# Design review of a minibinder against acyl-coenzyme A thioesterase THEM4

The target is acyl-coenzyme A thioesterase THEM4 from unclassified Candidatus Cloacimonadota.

Target sequence: MEELRFDTCFACGKHNEHGLKLKFSYYEGKAVAEFASPACYEGYPGVIHGGIISTLMDEAMAKAILMSGNSAVTAQLTSHFRKPLRTGIKVLVSGWITEAKSRTIKAAAQIADATGTIIATAEAVFIISGG

Starting binder sequence: QPFDDYSYAEPIPRPRGGWVVFASYRDEDGLTVTVAFFASEALARRFAELARRDPREAVRYAREVLQ

Here is the predicted structure of the unmutated complex.
Amino acid sequence: MEELRFDTCFACGKHNEHGLKLKFSYYEGKAVAEFASPACYEGYPGVIHGGIISTLMDEAMAKAILMSGNSAVTAQLTSHFRKPLRTGIKVLVSGWITEAKSRTIKAAAQIADATGTIIATAEAVFIISGG
Amino acid sequence: QPFDDYSYAEPIPRPRGGWVVFASYRDEDGLTVTVAFFASEALARRFAELARRDPREAVRYAREVLQ
């Protein structure tokens, strides 16, 4: 019964005015979204905060898991920040499942710019929350 | 700046139970940051202890013990 609360997901929630509002499409086993950061998500001037980068990747993995028919929560997230990402630069955020077990799902993600340069990558363990 | 200048932190208890730990390291490929959620304080402190000595081993530990 308590399946809905007044939650506004920061990453994909439509009702979080400060949120990322990511829109994912799903093809070839991946969840994919475009993103270009406004300046309000800066860490250092002109550069997107690492926490935002990690959130983008976590959400992409979560979406891939959701599209596979599972509901799961992140238990461990490792982010590899390869290059700084400037605000306003459009990137492609992708997430996909790498291993699925009865209670856990492992996933991976990446962020790439228009030339295909890898900005960041991630791996995570998700715990299936029942279904 | 948690992900640019982050160093190791002690486990942090969560209001609804469980523990969160952050760990990071920097090498020639860039910055790597891990956040992990543990049900028990003992597991979280073990992760933090490992991360201070060998962050890559700590990440492997977390990925093996989290269920």
């Amino acid at each position: 019964m308590e399946e809905l609360r007044f939650d506004t997901c920061f990453a994909c929630g439509k009702h979080n005015e400060h949120g990322l509002k990511l829109k994912f499409s799903y093809y070839e086993g991946k969840a994919v979204a475009e993103f270009a950061s406004p300046a309000c998500y800066e860490g250092y001037p002109g550069v997107i905060h690492g926490g935002i980068i990690s959130t983008l990747m976590d959400e992409a993995m979560a979406k891939a898991i959701l599209m596979s028919g599972n509901s799961a929560v992140t238990a461990q997230l490792t982010s590899h920040f390869r290059k700084p990402l400037r605000t306003g630069i459009k990137v492609l955020v992708s997430g996909w499942i790498t291993e699925a077990k009865s209670r856990t799902i492992k996933a991976a993600a990446q962020i790439a710019d228009a030339t295909g340069t890898i900005i960041a990558t991630a791996e995570a363990v998700f715990i299936i929350s029942g279904g | 700046q948690p992900f640019d200048d982050y160093s190791y932190a002690e486990p942090i208890p969560r209001p609804r139970g469980g523990w969160v730990v952050f760990a990071s390291y920097r090498d020639e490929d860039g910055l790597t940051v891990t956040v992990a959620f543990f049900a028990s304080e003992a597991l979280a402190r073990r992760f933090a202890e490992l991360a201070r000595r060998d962050p890559r081993e700590a990440v492997r530990y977390a990925r093996e013990v989290l269920q």

Every structure and binding outcome described here comes from computation rather than experiment.

Step 1. G30A probably leaves the binder holding the target less tightly. The binder's Gly30 sits in a loop and only grazes target Phe81, and the alanine variant cannot be placed reliably on the target. The loop may need a backbone shape that glycine adopts more easily. The starting design remains the incumbent.

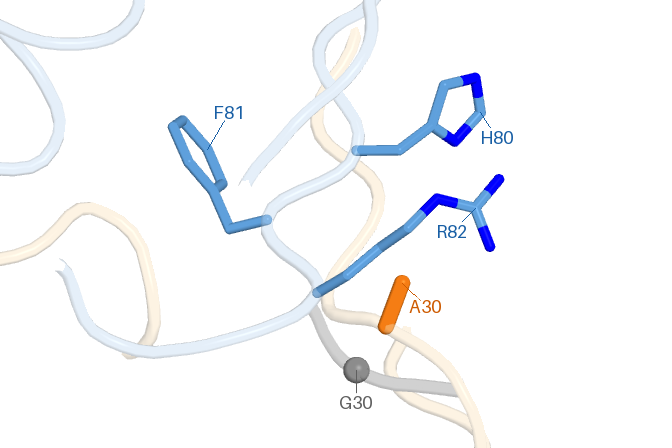
G30A beside target His80, Phe81 and Arg82, with the old residue in gray, the new side chain in orange and target residues in blue. Throughout, dashed lines are the polar contacts of just the one model drawn; the description keeps to bonds found in a majority of the models.

Step 2. The A36S variant is predicted to bind far worse. Ala36, on the binder's third strand, rests against target Gln76, whereas serine yields no dependable complex. The added hydroxyl may be costly to bury without a hydrogen-bond partner. Alanine stays.

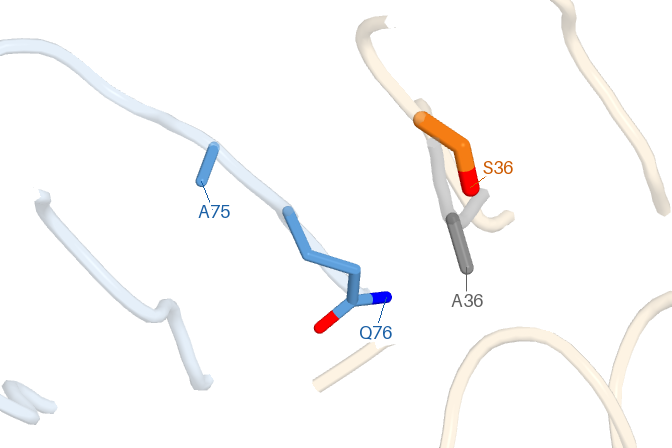
A36S with target Ala75 and Gln76.

Step 3. Against the incumbent, L31D is predicted to make a much poorer binder. The binder's Leu31, also on the third strand, shares a backbone hydrogen bond with target Phe81 and leans on that residue. With aspartate the binding arrangement becomes uncertain, plausibly because a negative charge suits an aromatic neighbour poorly and aspartate disfavors strands. The substitution is dropped.

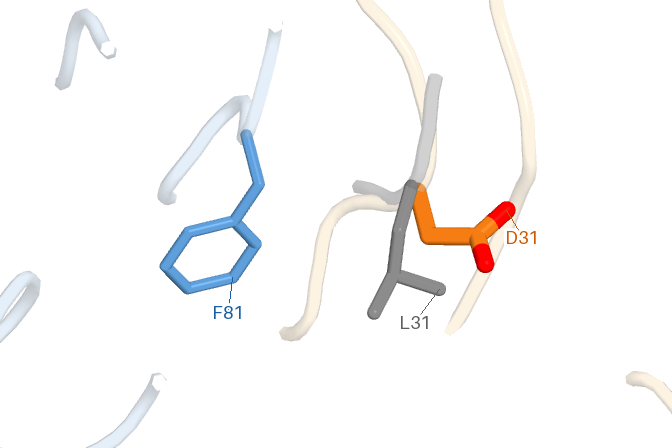
L31D near target Phe81, with the variant overlaid on the earlier design's pose.

Step 4. Should T34D be made, recognition of the target is expected to deteriorate sharply. The binder's Thr34 lies against target Thr78 and hydrogen-bonds to it, while the variant has no trustworthy docked structure. Threonine offers a hydroxyl and a branched shape that favors strands, and aspartate presumably replaces neither well. Thr34 is retained.

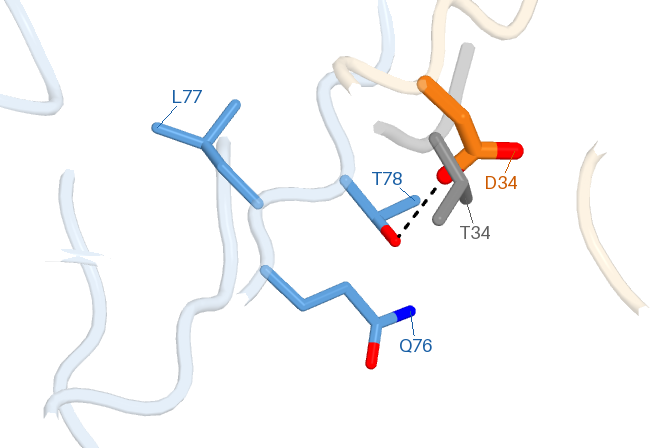
T34D with target Gln76, Leu77 and Thr78.

Step 5. L31I is predicted to leave binding about as tight as before. Isoleucine keeps the backbone hydrogen bond with target Phe81 but gives up leucine's close packing there. That packing therefore seems dispensable, at least when the replacement is hydrophobic and comfortable in a strand. The incumbent keeps leucine.

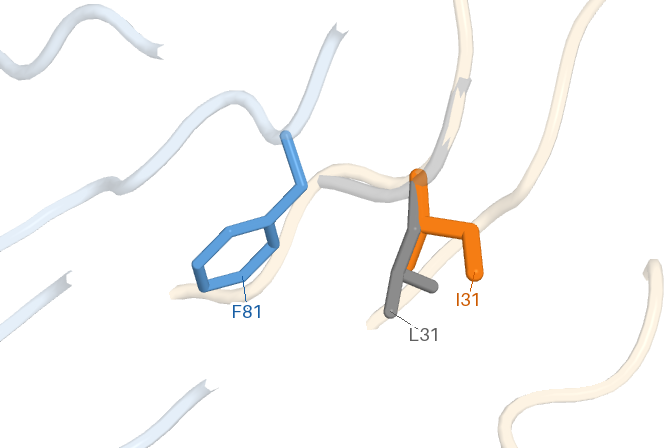
L31I beside target Phe81.

Step 6. The V35T variant probably binds the target worse. Both valine and threonine pair with the backbone of target Leu77, but contacts slip elsewhere: binder Ala36 comes away from target Gln76, and binder Arg63 loses its hydrogen bond to Gln76 and its packing against target Val125. Exchanging a methyl for a hydroxyl may subtly reseat the third strand. Valine stays.

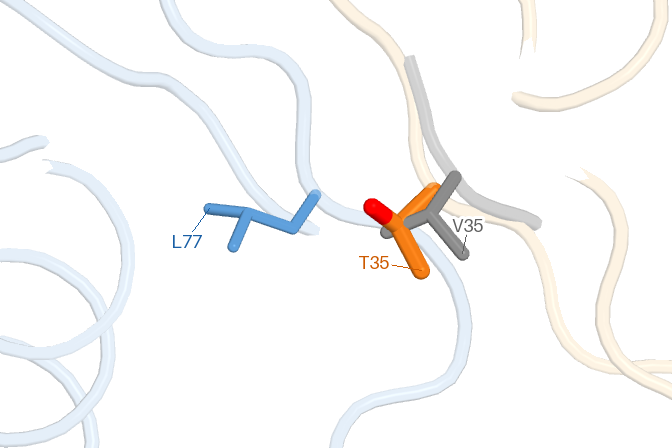
V35T beside target Leu77.

Step 7. Compared with the incumbent, D29S+T34R is predicted to give a far poorer binder. The binder's loop residue Asp29 lightly brushes target Phe81 and Arg82, and Thr34 hydrogen-bonds to target Thr78; the variant finds no convincing placement. Step 4 makes the loss of threonine the natural suspect, but neither substitution is tested alone. Both are discarded.

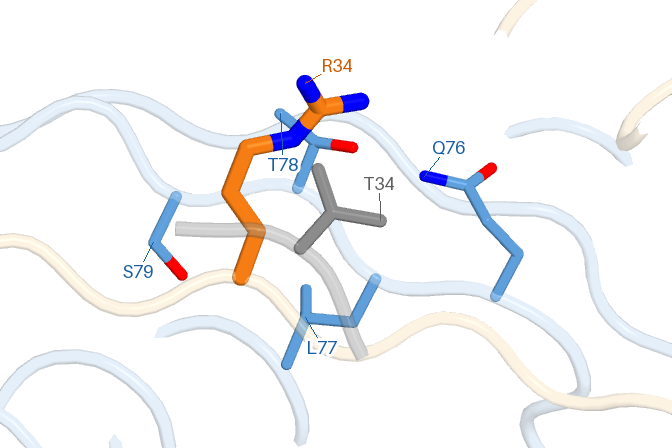
T34R with target Gln76, Leu77, Thr78 and Ser79, the variant overlaid on the earlier design's pose.

Step 8. With V33Q, predicted recognition of the target improves. Like valine, glutamine at this third-strand position pairs with the backbone of target Ser79 and lies against target Phe81, so the contacts do not explain the gain. A longer side chain with a polar tip might cover the ring while still reaching water. V33Q is carried forward into the new incumbent.

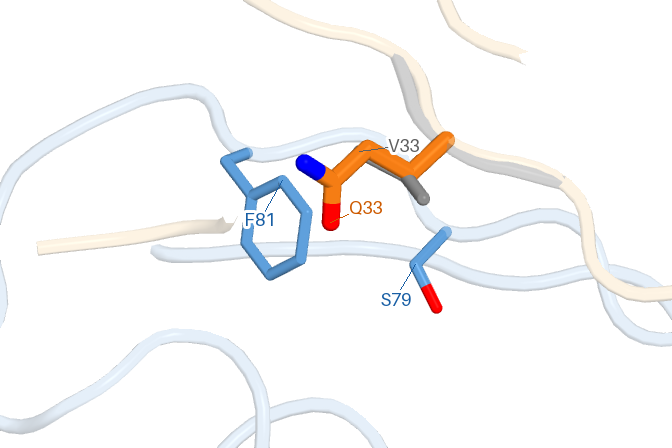
V33Q with target Ser79 and Phe81.

Step 9. L43E+Q67F is predicted to make the binder hold the target far more tightly. Binder position 43, in the first helix, has no lasting target contact with either side chain. At the binder's C-terminus, Gln67 hydrogen-bonds to target Lys101 and touches Lys106. Phe67 instead nestles among target Glu99, Lys101, Thr104, Ile105, Lys106 and Val125, with a backbone hydrogen bond to Thr104. Binder Arg63 also gains contact with Lys106. Lysines have long hydrocarbon stems, so a patch that looks charged can still cradle an aromatic ring. This points to Phe67, although the pair does not isolate it. Both substitutions join the incumbent.

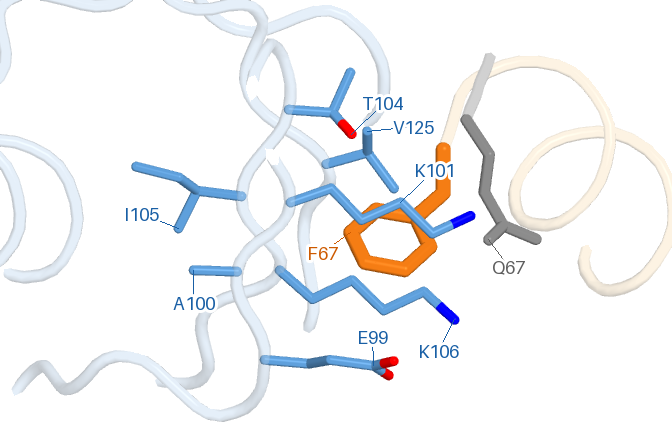
Q67F with target Glu99, Lys101, Thr104, Ile105, Lys106 and Val125.

Step 10. The A36L variant is expected to bind far worse. Where alanine fits against target Gln76, leucine leaves the complex without a reliable structure, perhaps by crowding the paired strands. Together with step 2, this suggests that the site needs a side chain both small and nonpolar. Ala36 stays.

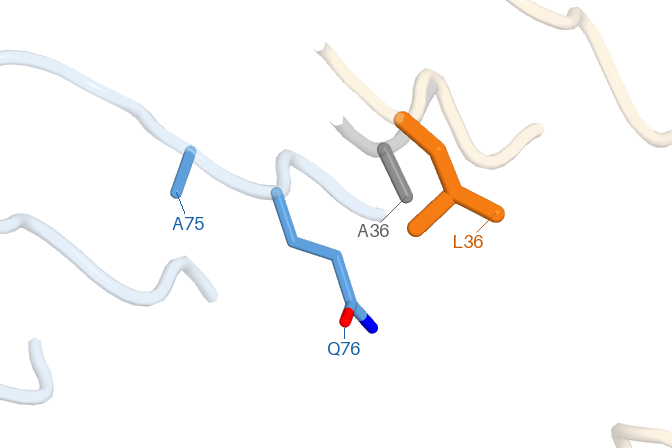
A36L with target Ala75 and Gln76.

Step 11. Against the incumbent, L31Y is predicted to leave binding essentially unchanged. Tyrosine preserves both the backbone hydrogen bond and the packing with target Phe81, though binder Asp29 loses touch with target Arg82. Position 31 appears to accept large, mostly hydrophobic side chains of several shapes. Leucine is retained.

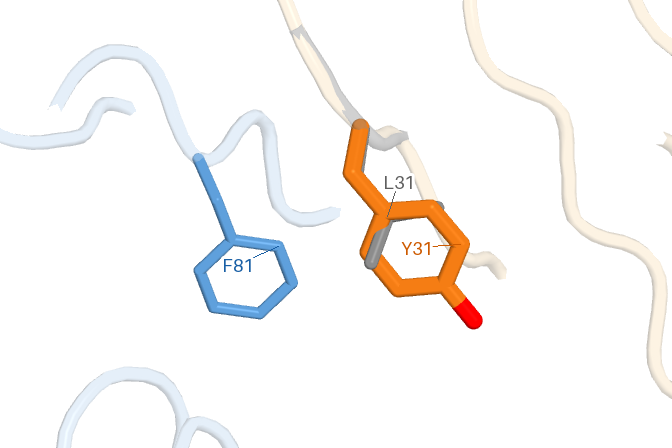
L31Y beside target Phe81.

Step 12. Should G30M be made, recognition of the target is predicted to deteriorate. Methionine reaches target His80 and Arg82, where glycine only skims Phe81, but binder Asp29 loses its contact with Arg82. Since alanine also fares worse, the likelier explanation is that this loop prefers glycine's flexibility, and the new contacts do not compensate. Gly30 stays.

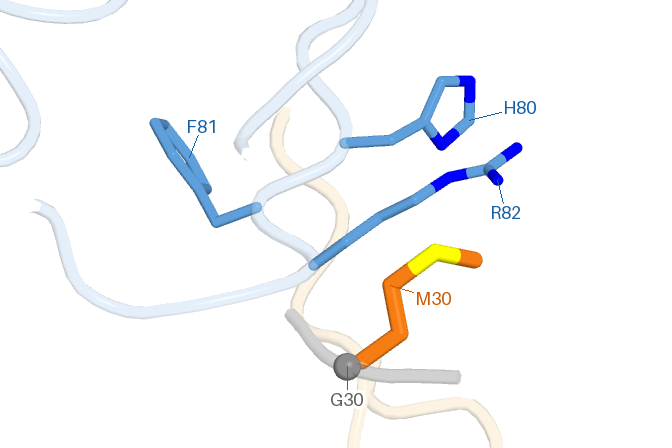
G30M with target His80, Phe81 and Arg82.

Step 13. A9P probably leaves the binder holding the target more tightly. Neither alanine nor proline in this binder loop makes a persistent target contact, so the interface offers no direct explanation. Proline restricts the backbone and may steady the loop in a useful shape. A9P becomes part of the incumbent.

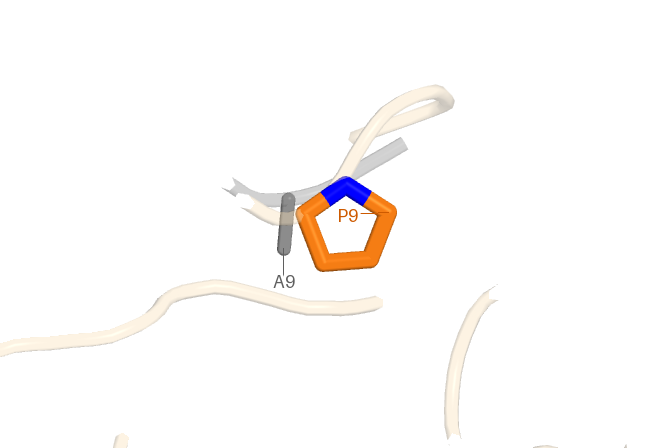
A9P, with no target residue near enough to be drawn.

Step 14. The Y25V+R63T variant is predicted to bind far worse. Tyr25, on the binder's second strand, has a glancing contact with target His80 that valine lacks. Arg63, in the binder's second helix, hydrogen-bonds to target Gln76 and stretches across Gln76, Lys106 and Val125; threonine trades all this for a hydrogen bond to target Thr78. Arginine's reach may outweigh its repulsion from the positive Lys106, but losing Tyr25 could also unsettle the fold. Neither substitution is kept.

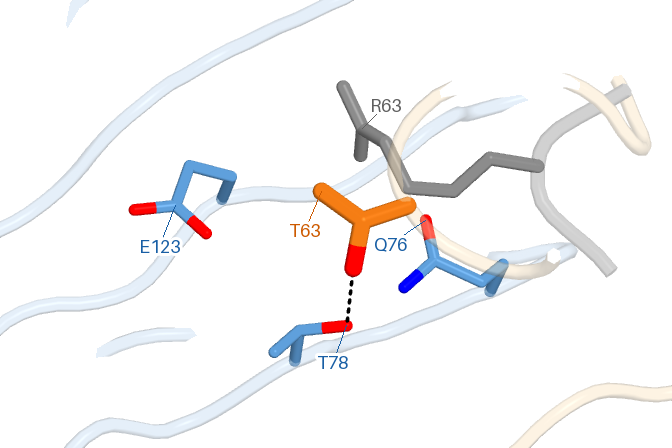
R63T with target Gln76, Thr78 and Glu123, the old binder overlaid on the new pose.

Step 15. Relative to the incumbent, F67Y is predicted to give an equivalent binder. Tyrosine keeps phenylalanine's contacts and adds a hydrogen bond to target Glu99. That bond may only repay the cost of stripping water from the two polar groups, leaving the ring to do the work. Phe67 stays.

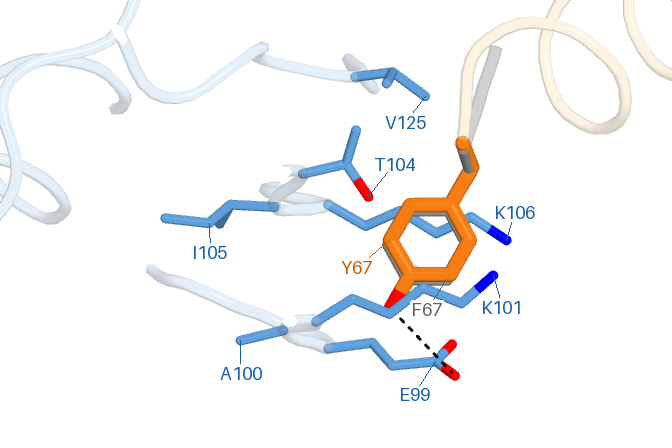
F67Y with target Glu99, Lys101, Thr104, Ile105, Lys106 and Val125.

Step 16. With Q33L+F67M, recognition of the target is expected to fall steeply. Binder Leu33 keeps the backbone pairing with target Ser79 but no longer rests on Phe81. Binder Met67 still touches target Lys101, Thr104, Lys106 and Val125, yet loses Glu99, Ile105 and the backbone hydrogen bond to Thr104. New packing between binder Val35 and target Leu77 does not make up the difference. A flexible chain may fill the terminal site less well than a ring, though either substitution could be responsible. The incumbent stands.

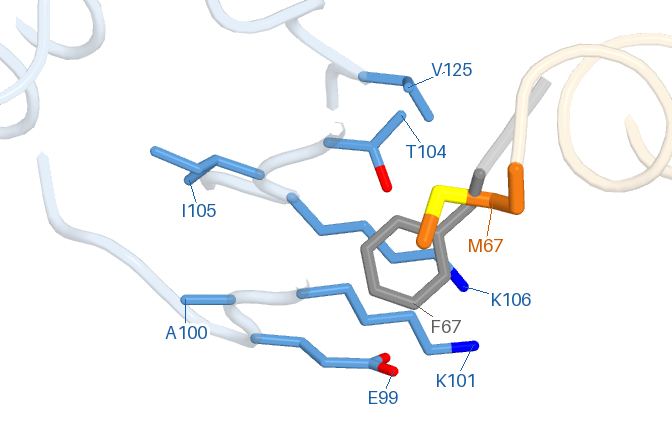
F67M with target Glu99, Lys101, Thr104, Ile105, Lys106 and Val125.

Step 17. D4Q leaves predicted binding about as tight as before. This binder loop position makes no sustained target contact as aspartate or glutamine, so its charge appears to matter little. Asp4 is retained.

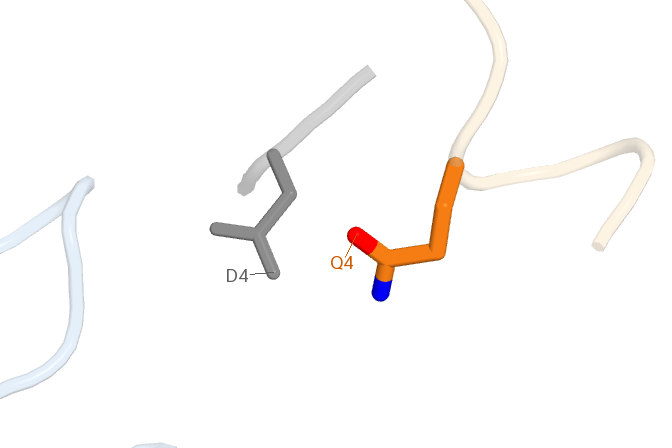
D4Q, with the old binder overlaid on the new pose and no target residue near enough to be drawn.

Step 18. The Q33R variant probably binds the target about equally well. Arginine maintains glutamine's backbone hydrogen bond with target Ser79 and its contact with Phe81. This fits the idea that binder position 33 suits a long stem with a polar end, with no evident benefit from positive charge. Gln33 stays.

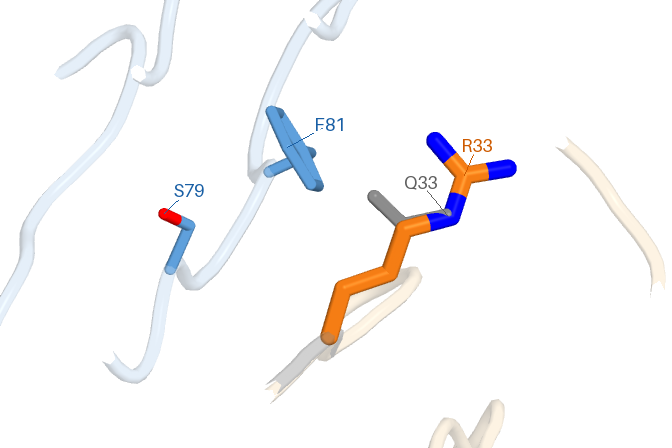
Q33R with target Ser79 and Phe81.

The best design overall is the incumbent from step 13, carrying A9P+V33Q+L43E+Q67F. It is predicted to bind far better than the starting design, and its interface is modelled with confidence.

Final binder sequence: QPFDDYSYPEPIPRPRGGWVVFASYRDEDGLTQTVAFFASEAEARRFAELARRDPREAVRYAREVLF

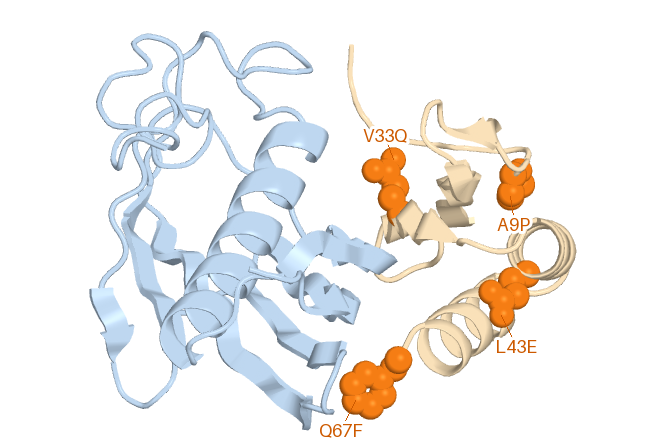
The whole final complex, with the target in pale blue, the binder in pale orange and side chains that differ from the start as orange spheres.

The predictions favor a binder that pairs a strand with the target's, through backbone hydrogen bonds from binder positions 31, 33, 35 and 37 to target Phe81, Ser79, Leu77 and Ala75. Along that binder strand they favor a sizeable hydrophobic residue at 31, glutamine or arginine at 33, threonine at 34 facing target Thr78, valine at 35 and alanine at 36. Binder Thr32 hydrogen-bonds to target His80, while binder Pro2, Phe3 and Leu66 touch target Tyr44, Gly51 and Ala75 respectively; these side chains, like Phe37, are untested.

Beside the strand, the favored designs put phenylalanine or tyrosine at binder position 67, against the target patch around Lys101, Lys106 and Val125, and keep binder Arg63 reaching to target Gln76. The evidence for needing the ring and the arginine comes from paired substitutions, and the contribution of binder Glu43 is unresolved. In the binder's loops, the predictions favor Gly30 and Pro9. They argue against aspartate at 31 or 34, a hydroxyl at 35 or 36, and added bulk at 30 or 36.